Scientist: The target is a GYD domain-containing protein from the Terrabacteria group, possibly just one domain of it: MLRPIPSAREGGTEMPVYVTLIKWTDQGRKAAADLPARVAQVDQRIQQAGGKVLGNYLTMGRFDQVAVIEVPDDETAAKLAIVVAGRGNATTETLRAFTMEEMKKLI

The starting binder is a nanobody, numbered sequentially along its chain: DVQLQASGGGSVQAGGSLRLSCVASQNIFSKSANGWYRQVPGSQRERVALIYNKNITYAGSVEGRFTISRDNAKNSIYLQMNNLKPEDSAVYYCRAGRSRIYWGQGTQVTVSS

Here is the predicted structure of the unmutated complex.
């Protein structure tokens, strides 16, 4: 593209991907029966933002769950992390991730 | 009770252009994730283009060919579709909303070789 076109120009890219590493708190472990409902609530927030859950896994080891999601931007990802942490059932680490296709463009 | 009216579909030859329009019955596009999805029979509805805040995303298959835009004064969003390919043939649905998601009725796009 040789020059920008105001207002009519497409400026978007593929939706960002995030990997969320989840550890349950003591409260979250005691309320594990509610996990499906908690997951559904987060999924709904993602869908409302126009995003998608690409994968969600119960894991063994250091983390209790790993979720792979797409949401429109870092602000949306940060707000989701804040909501999850604020309920007191889990803590999270969020990684901005790039697909293999996107990685090819970076290297 | 929000109504979304999609229009602008039709039949075109490959390489052609169409512009889709979606008009809302009230001001909903300025505060929500708004965009266009498409569906072929037997498949899930897939995201084509989305505006959320100031960010725009496109499906990889349409990047560089399709452009989404928004006119909040007219309660409308648009999809300019250039260099259309037969694989773009689908029913196109507009989407709007935050806590509640609203869909238009769809408009058929058919691209022939």
């Amino acid at each position: 593209m040789l020059r920008p076109i105001p207002s009519a120009r497409e400026g978007g890219t593929e939706m960002p991907v995030y990997v969320t590493l989840i550890k349950w708190t003591d409260q979250g472990r005691k309320a594990a029966a509610d996990l499906p409902a908690r997951v559904a609530q987060v999924d709904q927030r993602i869908q409302q933002a126009g995003g998608k859950v690409l994968g969600n896994y119960l894991t063994m080891g250091r983390f209790d769950q790993v979720a792979v999601i797409e949401v429109p931007d870092d602000e949306t990802a940060a707000k989701l992390a804040i909501v999850v942490a604020g309920r007191g059932n889990a803590t999270t680490e969020t990684l901005r991730a790039f697909t293999m296709e996107e990685m090819k463009k970076l290297i | 009770d929000v109504q979304l009216q999609a229009s602008g579909g039709g039949s075109v030859q490959a390489g052609g252009s169409l512009r889709l329009s979606c008009v809302a019955s009230q001001n909903i596009f300025s505060k929500s994730a708004n965009g266009w999805y498409r569906q072929v029979p037997g498949s899930q509805r897939e995201r084509v283009a989305l505006i959320y805040n100031k960010n725009i995303t496109y499906a990889g298959s349409v990047e560089g060919r399709f452009t989404i835009s928004r006119d909040n004064a007219k309660n409308s969003i648009y999809l300019q579709m250039n260099n259309l390919k037969p694989e773009d043939s689908a029913v196109y649905y507009c989407r709007a909303g935050r806590s509640r998601i609203y869909w238009g009725q769809g408009t058929q796009v058919t691209v022939s070789s």

Where does it sit?

Colleague: Against the target's loop from Gly11 to Pro16, the helix end from Gln47 to Gly50, and the stretch from Glu70 to Lys79. The structures and every shift in binding are computed, with nothing measured. Each mutant is compared with the working design, the best so far.

Scientist: Take p.Tyr52Phe + p.Ile101His. Tyr52 in CDR2 rests on target Pro72, while Ile101 in CDR3 grazes target Gln47 and Gln48.

Colleague: Predicted binding is reduced. The mutant has no reliable placement, so contacts cannot tell us which edit is responsible.

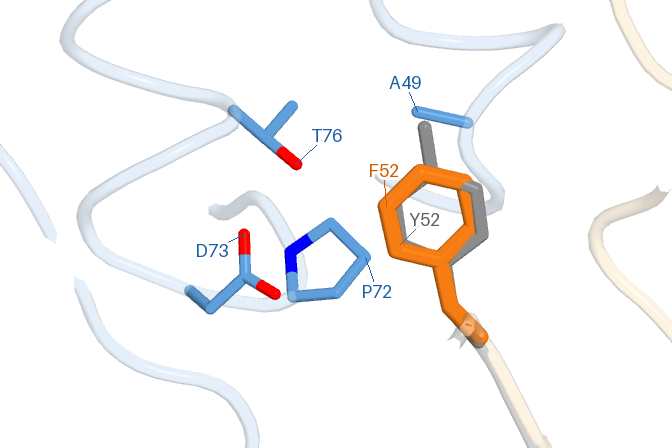
The p.Tyr52Phe edit, overlaid on the earlier pose near target Pro72 and Thr76, with the old side chain gray, the new one orange and target residues blue. These views use one predicted model apiece and draw its polar contacts as dashes; only those that persist from model to model count as bonds in the text.

Scientist: And p.Tyr52Phe + p.Ile56Thr? Besides that Pro72 contact, this involves CDR2's Ile56, which lies against target Gly12 and pairs backbone to backbone with Thr13.

Colleague: Predicted binding is greatly reduced, and the pose is uncertain. Threonine's polarity may suit this loop poorly, though Phe52 could contribute.

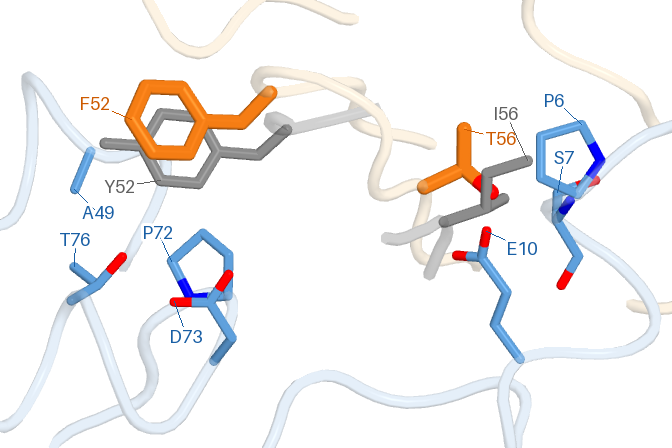
The p.Ile56Thr and p.Tyr52Phe edits, with target Ser7, Glu10 and Pro72.

Scientist: What about p.Ile56Val + p.Ser99Ala? Ile56 holds that same loop, and Ser99 in CDR3 hydrogen-bonds through its backbone to target Gln48.

Colleague: Predicted binding is essentially unchanged, so the starting design stays. Val56 pairs with the backbone of target Gly12 instead, and binder Thr57 stops packing on Thr13. Ala99 keeps the Gln48 bond, which needs no particular side chain.

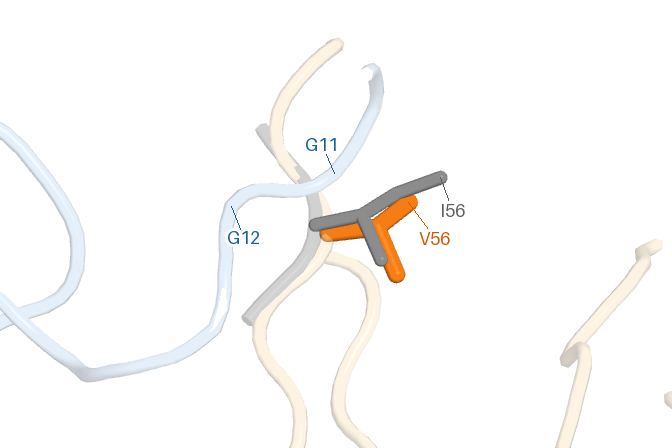
The p.Ile56Val edit beside target Gly11 and Gly12.

Scientist: Next is p.Ile56Pro + p.Thr57Ser. Ile56 pairs with target Thr13, and its neighbor Thr57 lies across Thr13, Glu14 and Met15.

Colleague: Here predicted binding is sharply reduced, with no trustworthy pose. Proline lacks a backbone NH and might disrupt the pairing, while serine offers less packing surface.

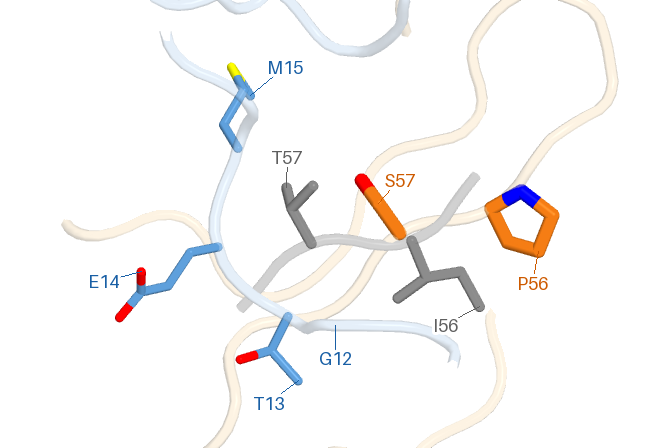
The p.Thr57Ser and p.Ile56Pro edits along target Gly12 to Met15.

Scientist: How does p.Tyr52Trp + p.Thr57Gln fare? Those positions cover target Pro72 and Thr13 to Met15, respectively.

Colleague: Predicted binding is much reduced, and the placement is unresolved. Tryptophan may be too bulky, or glutamine too polar beside target Met15.

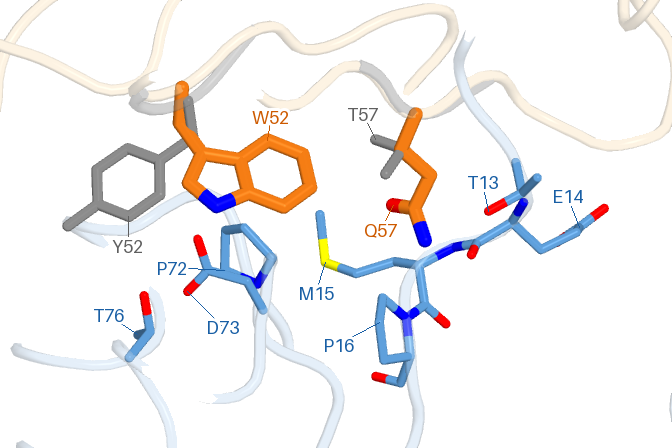
The p.Tyr52Trp and p.Thr57Gln edits, overlaid on the earlier pose near target Met15 and Pro72.

Scientist: Consider p.Ile56Ser + p.Ile101Asn, replacing the isoleucine on target Gly12 and the one brushing Gln47 and Gln48.

Colleague: That leaves predicted binding strongly reduced, without a dependable pose. Both edits trade a hydrophobic side chain for a polar one, and either could matter.

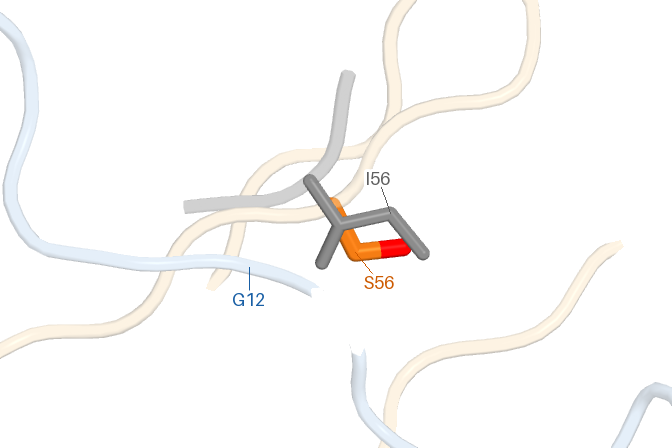
The p.Ile56Ser edit, overlaid on the earlier pose beside target Gly12.

Scientist: What of p.Ile56Leu + p.Ser99Glu? The old residues make the backbone bonds to target Thr13 and Gln48.

Colleague: Predicted binding is improved, and this becomes the working design. Both bonds persist, and Leu56 packs on target Ala8. Leucine's shape may suit this flexible-looking segment, but its effect cannot be separated from Glu99's.

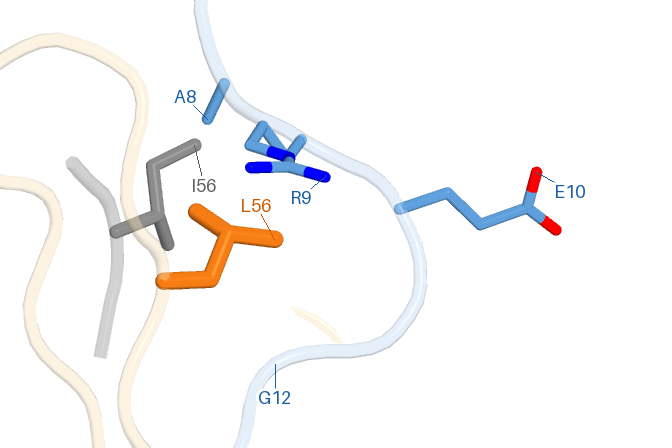
The p.Ile56Leu edit among target Ala8, Arg9, Glu10 and Gly12.

Scientist: Now p.Asn53Lys + p.Asn55Lys, both in CDR2. Asn53 only skims target Asp73 and Glu75, while Asn55 hydrogen-bonds to Asp73.

Colleague: This pair gives improved predicted binding and is carried forward. Lys53 forms a salt bridge with target Glu75, despite nearby Lys79, and Lys55 bonds to the backbone of Pro72. Binder Glu63 gains a salt bridge with target Lys105 but sits near the like-charged Glu14. Positive charge plausibly complements the acidic patch at Asp73 and Glu75.

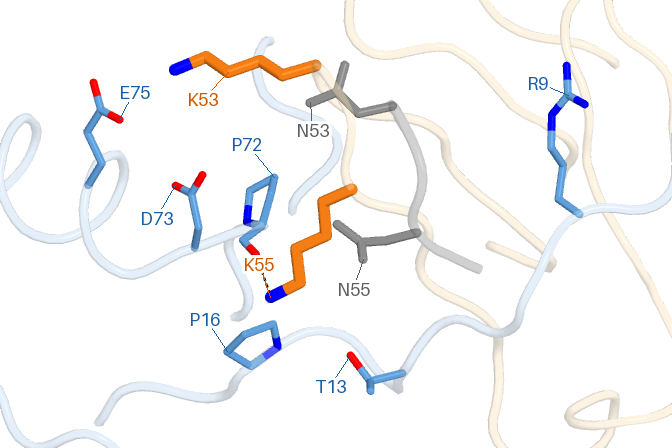
The p.Asn55Lys and p.Asn53Lys edits near target Pro72, Asp73 and Glu75.

Scientist: Then p.Tyr52Pro + p.Leu56Val? Tyr52 now touches target Ala49 and Pro72 and hydrogen-bonds to Thr76. Leu56 lies on Arg9 and pairs with Thr13.

Colleague: Predicted binding is heavily reduced, and no pose is convincing. Valine was tolerated earlier, so I suspect proline, which removes the aromatic ring and constrains the backbone.

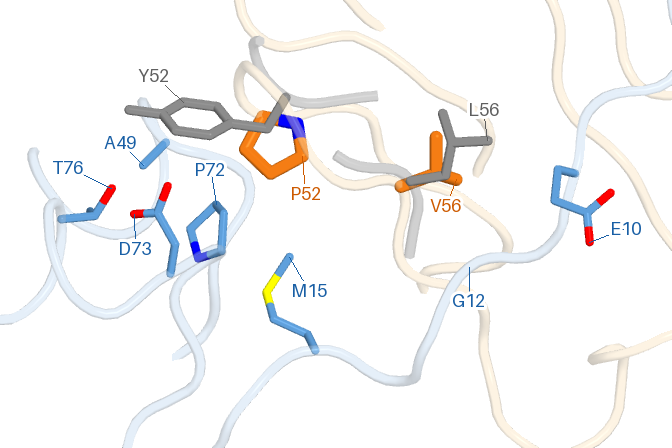
The p.Leu56Val and p.Tyr52Pro edits, overlaid on the earlier pose near target Gly12, Ala49 and Pro72.

Scientist: And p.Leu50Ala + p.Tyr52His? Leu50 in CDR2 covers target Gly50, beside Tyr52's contacts with Ala49, Pro72 and Thr76.

Colleague: Again predicted binding is greatly reduced, with the binder's position in doubt. Shrinking both side chains probably leaves this largely nonpolar patch poorly covered.

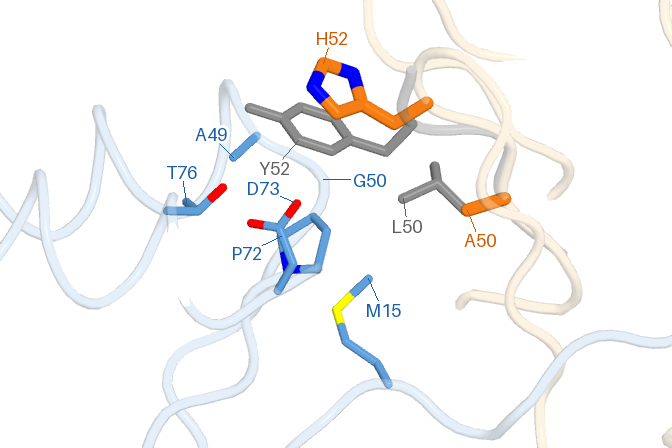
The p.Tyr52His and p.Leu50Ala edits, overlaid on the earlier pose near target Gly50 and Pro72.

Scientist: Take p.Leu56Ala + p.Ile101Arg. Leu56 meets target Arg9 and Thr13, and Ile101 lightly touches Gln47 and Gln48.

Colleague: The result is much reduced predicted binding and no credible placement. Alanine may offer too little surface, or arginine may fit badly against the target helix.

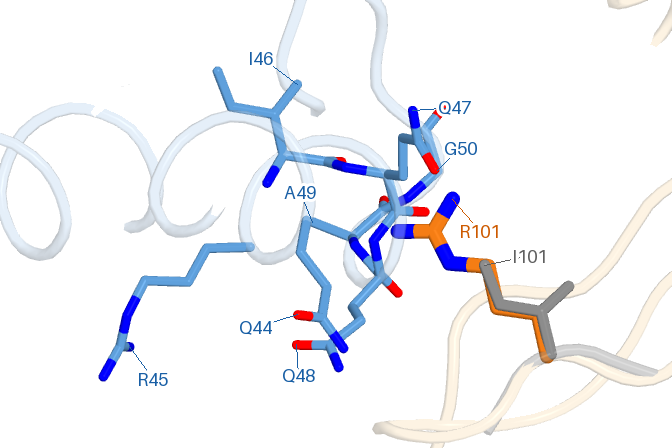
The p.Ile101Arg edit, overlaid on the earlier pose beside target Gln44 to Gly50.

Scientist: What about p.Ala33Val + p.Tyr52Phe? Ala33 in CDR1 touches target Ala49, as does Tyr52, which also reaches Pro72 and Thr76.

Colleague: Predicted binding is improved, making this the working design. Both new residues pack on target Ala49, and Phe52 keeps Pro72. The Thr76 bond goes, as do binder Leu56's pairing with Thr13 and binder Glu63's bridge to Lys105. Snugger nonpolar packing may outweigh those losses. Phe52 also appeared in mutants that lost ground, so its companions and background seem to matter.

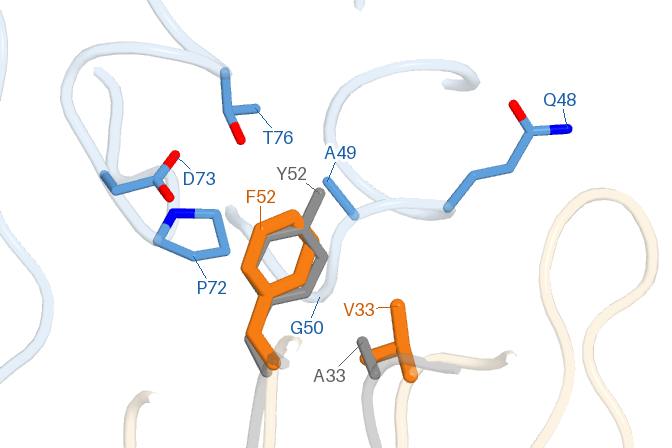
The p.Tyr52Phe and p.Ala33Val edits around target Ala49 and Pro72.

Scientist: Next, p.Leu50Phe + p.Leu56Ile. Leu50 sits on target Gly50, and Leu56 now only brushes Gly12 and Thr13.

Colleague: Predicted binding is sharply reduced, and the pose is unreliable. Isoleucine served at 56 in the starting design, so crowding by Phe50 is a reasonable guess.

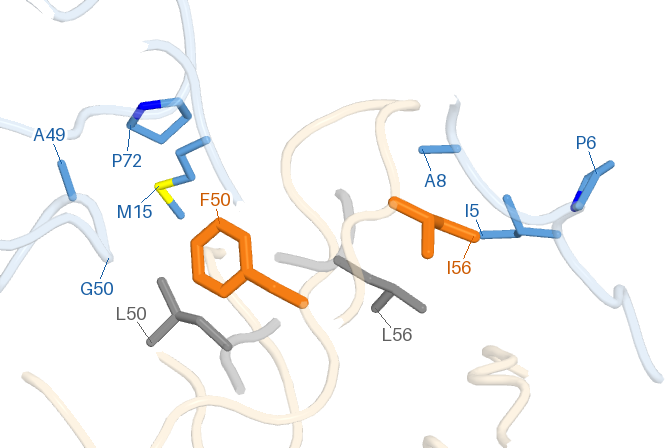
The p.Leu50Phe and p.Leu56Ile edits, with target Ala8, Met15 and Gly50.

Scientist: And p.Leu50Phe + p.Phe52His, changing the cover over target Gly50, Ala49 and Pro72?

Colleague: Predicted binding is reduced. Phe50 reaches target Met15, Gly50 and Pro72, while His52 keeps Pro72 and bonds to Asp73 but leaves Ala49. Binder Lys53 also escapes target Lys79. So the larger ring can fit at 50, but the new contacts apparently do not make up for losing Ala49.

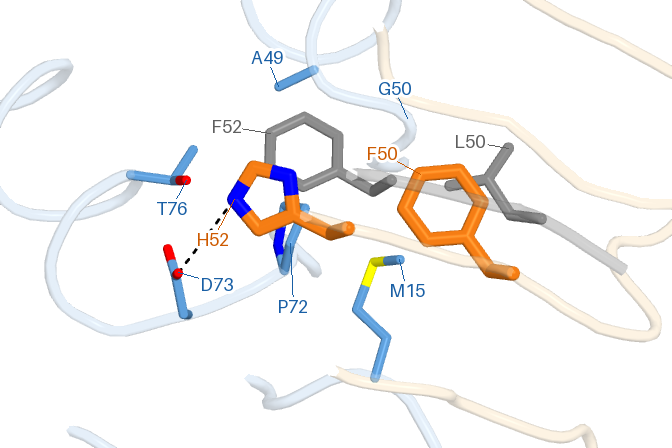
The p.Leu50Phe and p.Phe52His edits near target Met15, Gly50, Pro72 and Asp73.

Scientist: How about p.Phe52Tyr + p.Glu99Phe? Phe52 spans target Ala49 and Pro72, and Glu99's backbone bonds to Gln48.

Colleague: This mutant has strongly reduced predicted binding. Tyr52 touches only Pro72, and Phe99 keeps the backbone bond. Losing Ala49 may contribute, but the contacts hardly explain so large a drop.

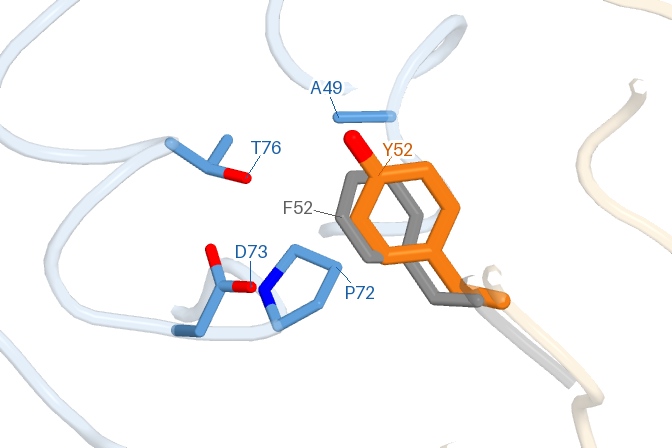
The p.Phe52Tyr edit among target Ala49, Pro72, Asp73 and Thr76.

Scientist: Consider p.Phe52Ile + p.Tyr58Asn. Phe52 makes those same contacts, while Tyr58 in CDR2 lies on target Gly11 and Gly12 and pairs with Thr13's backbone.

Colleague: Predicted binding is reduced. The pose shifts, Ile52 retains only Pro72, Asn58 just grazes target Glu14, and binder Lys53 loses its bridge to Glu75. The two aromatic rings may help hold the binder in register.

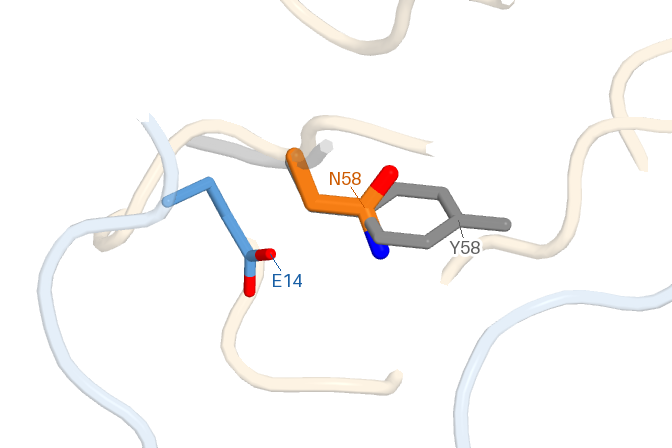
The p.Tyr58Asn edit near target Glu14, with the old binder overlaid on the new pose.

Scientist: Then p.Val33Leu + p.Ile101Tyr? Val33 rests on target Ala49, and Ile101 now packs against Gln47.

Colleague: Predicted binding is greatly reduced, with no clear docking position. Both replacements are larger and might crowd the end of the target helix.

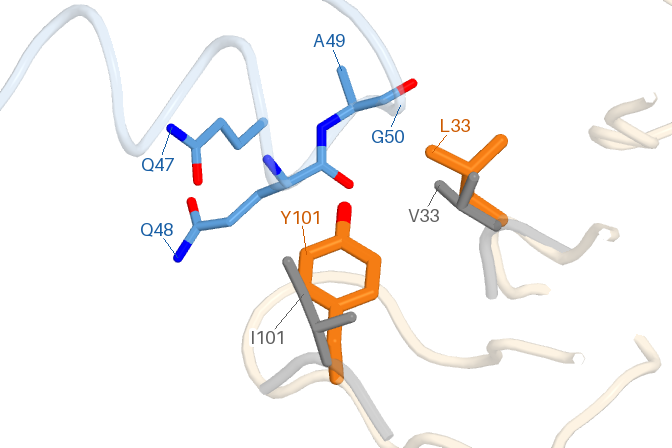
The p.Ile101Tyr and p.Val33Leu edits, overlaid on the earlier pose along target Gln47 to Gly50.

Scientist: What happens with p.Thr57Leu + p.Glu99Ser? Thr57 touches target Glu14 and Met15, and Glu99 makes the backbone bond to Gln48.

Colleague: Predicted binding is improved, so both edits are kept. Leu57 spans target Met15 and Pro72, Ser99 preserves the Gln48 bond, and binder Leu56 regains its pairing with Thr13. Leucine bridging two nonpolar residues is the likely gain, though removing glutamate could also help.

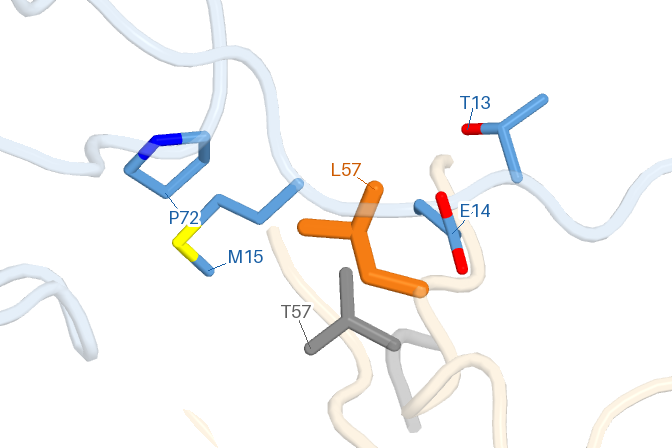
The p.Thr57Leu edit near target Met15 and Pro72.

Scientist: And p.Leu56Asn + p.Arg95Leu? Leu56 pairs with target Thr13, and Arg95 in CDR3 hydrogen-bonds to the backbones of target Gln47 and Gln48.

Colleague: Predicted binding is heavily reduced, and the pose cannot be trusted. Leucine cannot replace arginine's side-chain bonds, and a polar residue at 56 may add to the cost.

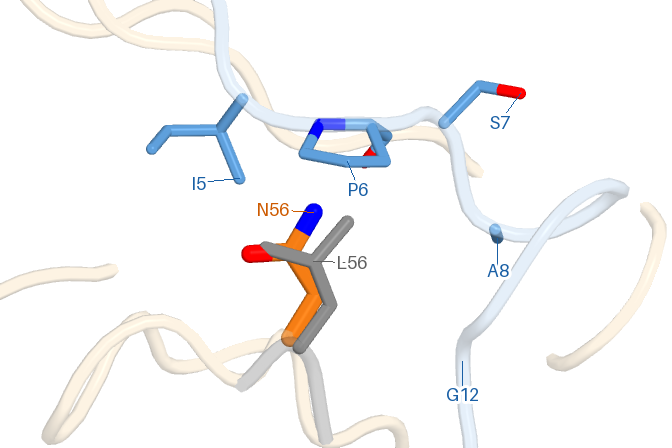
The p.Leu56Asn edit, overlaid on the earlier pose near target Ala8 and Gly12.

Scientist: Which design comes out best overall?

Colleague: The one carrying p.Ala33Val + p.Tyr52Phe + p.Asn53Lys + p.Asn55Lys + p.Ile56Leu + p.Thr57Leu, with serine restored at 99. Its predicted binding is greatly improved over the start, although the modelled interface is only moderately certain.

Its sequence is: DVQLQASGGGSVQAGGSLRLSCVASQNIFSKSVNGWYRQVPGSQRERVALIFKKKLLYAGSVEGRFTISRDNAKNSIYLQMNNLKPEDSAVYYCRAGRSRIYWGQGTQVTVSS

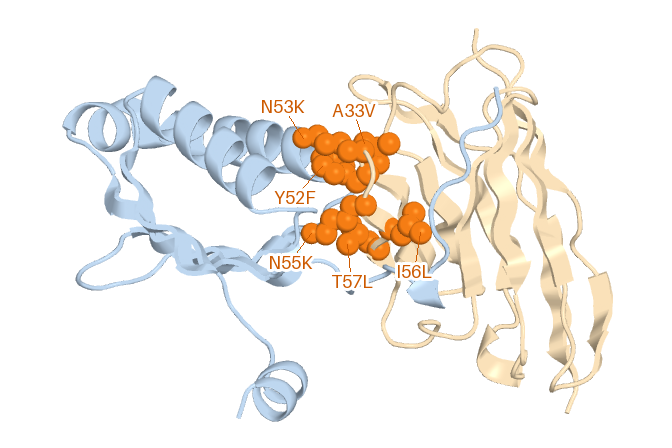
The whole final complex, with the target pale blue, the binder pale orange and side chains that differ from the start as orange spheres.

Scientist: So what does this target want from a binder?

Colleague: The predictions favor well-fitted nonpolar cover over target Met15, Ala49, Gly50 and Pro72, supplied by binder Val33, Leu50, Phe52 and Leu57. They favor lysines at binder 53 and 55, beside the target's acidic patch. Along the target's glycine-rich loop, they favor an aliphatic residue such as leucine at 56 and tyrosine at 58, both pairing with Thr13's backbone.

The best design also keeps binder Arg95 and Ile101 against the target helix, and framework Arg47, never varied, bridging to target Glu70. Binder position 99 bonds through its backbone and accepts serine, alanine or glutamate.

Since edits always came in pairs, individual blame is tentative. Still, the predictions argue against proline at 52 or 56, polar or tiny residues at 56, resizing Leu50, enlarging Val33, and replacing Tyr58, Arg95 or Ile101.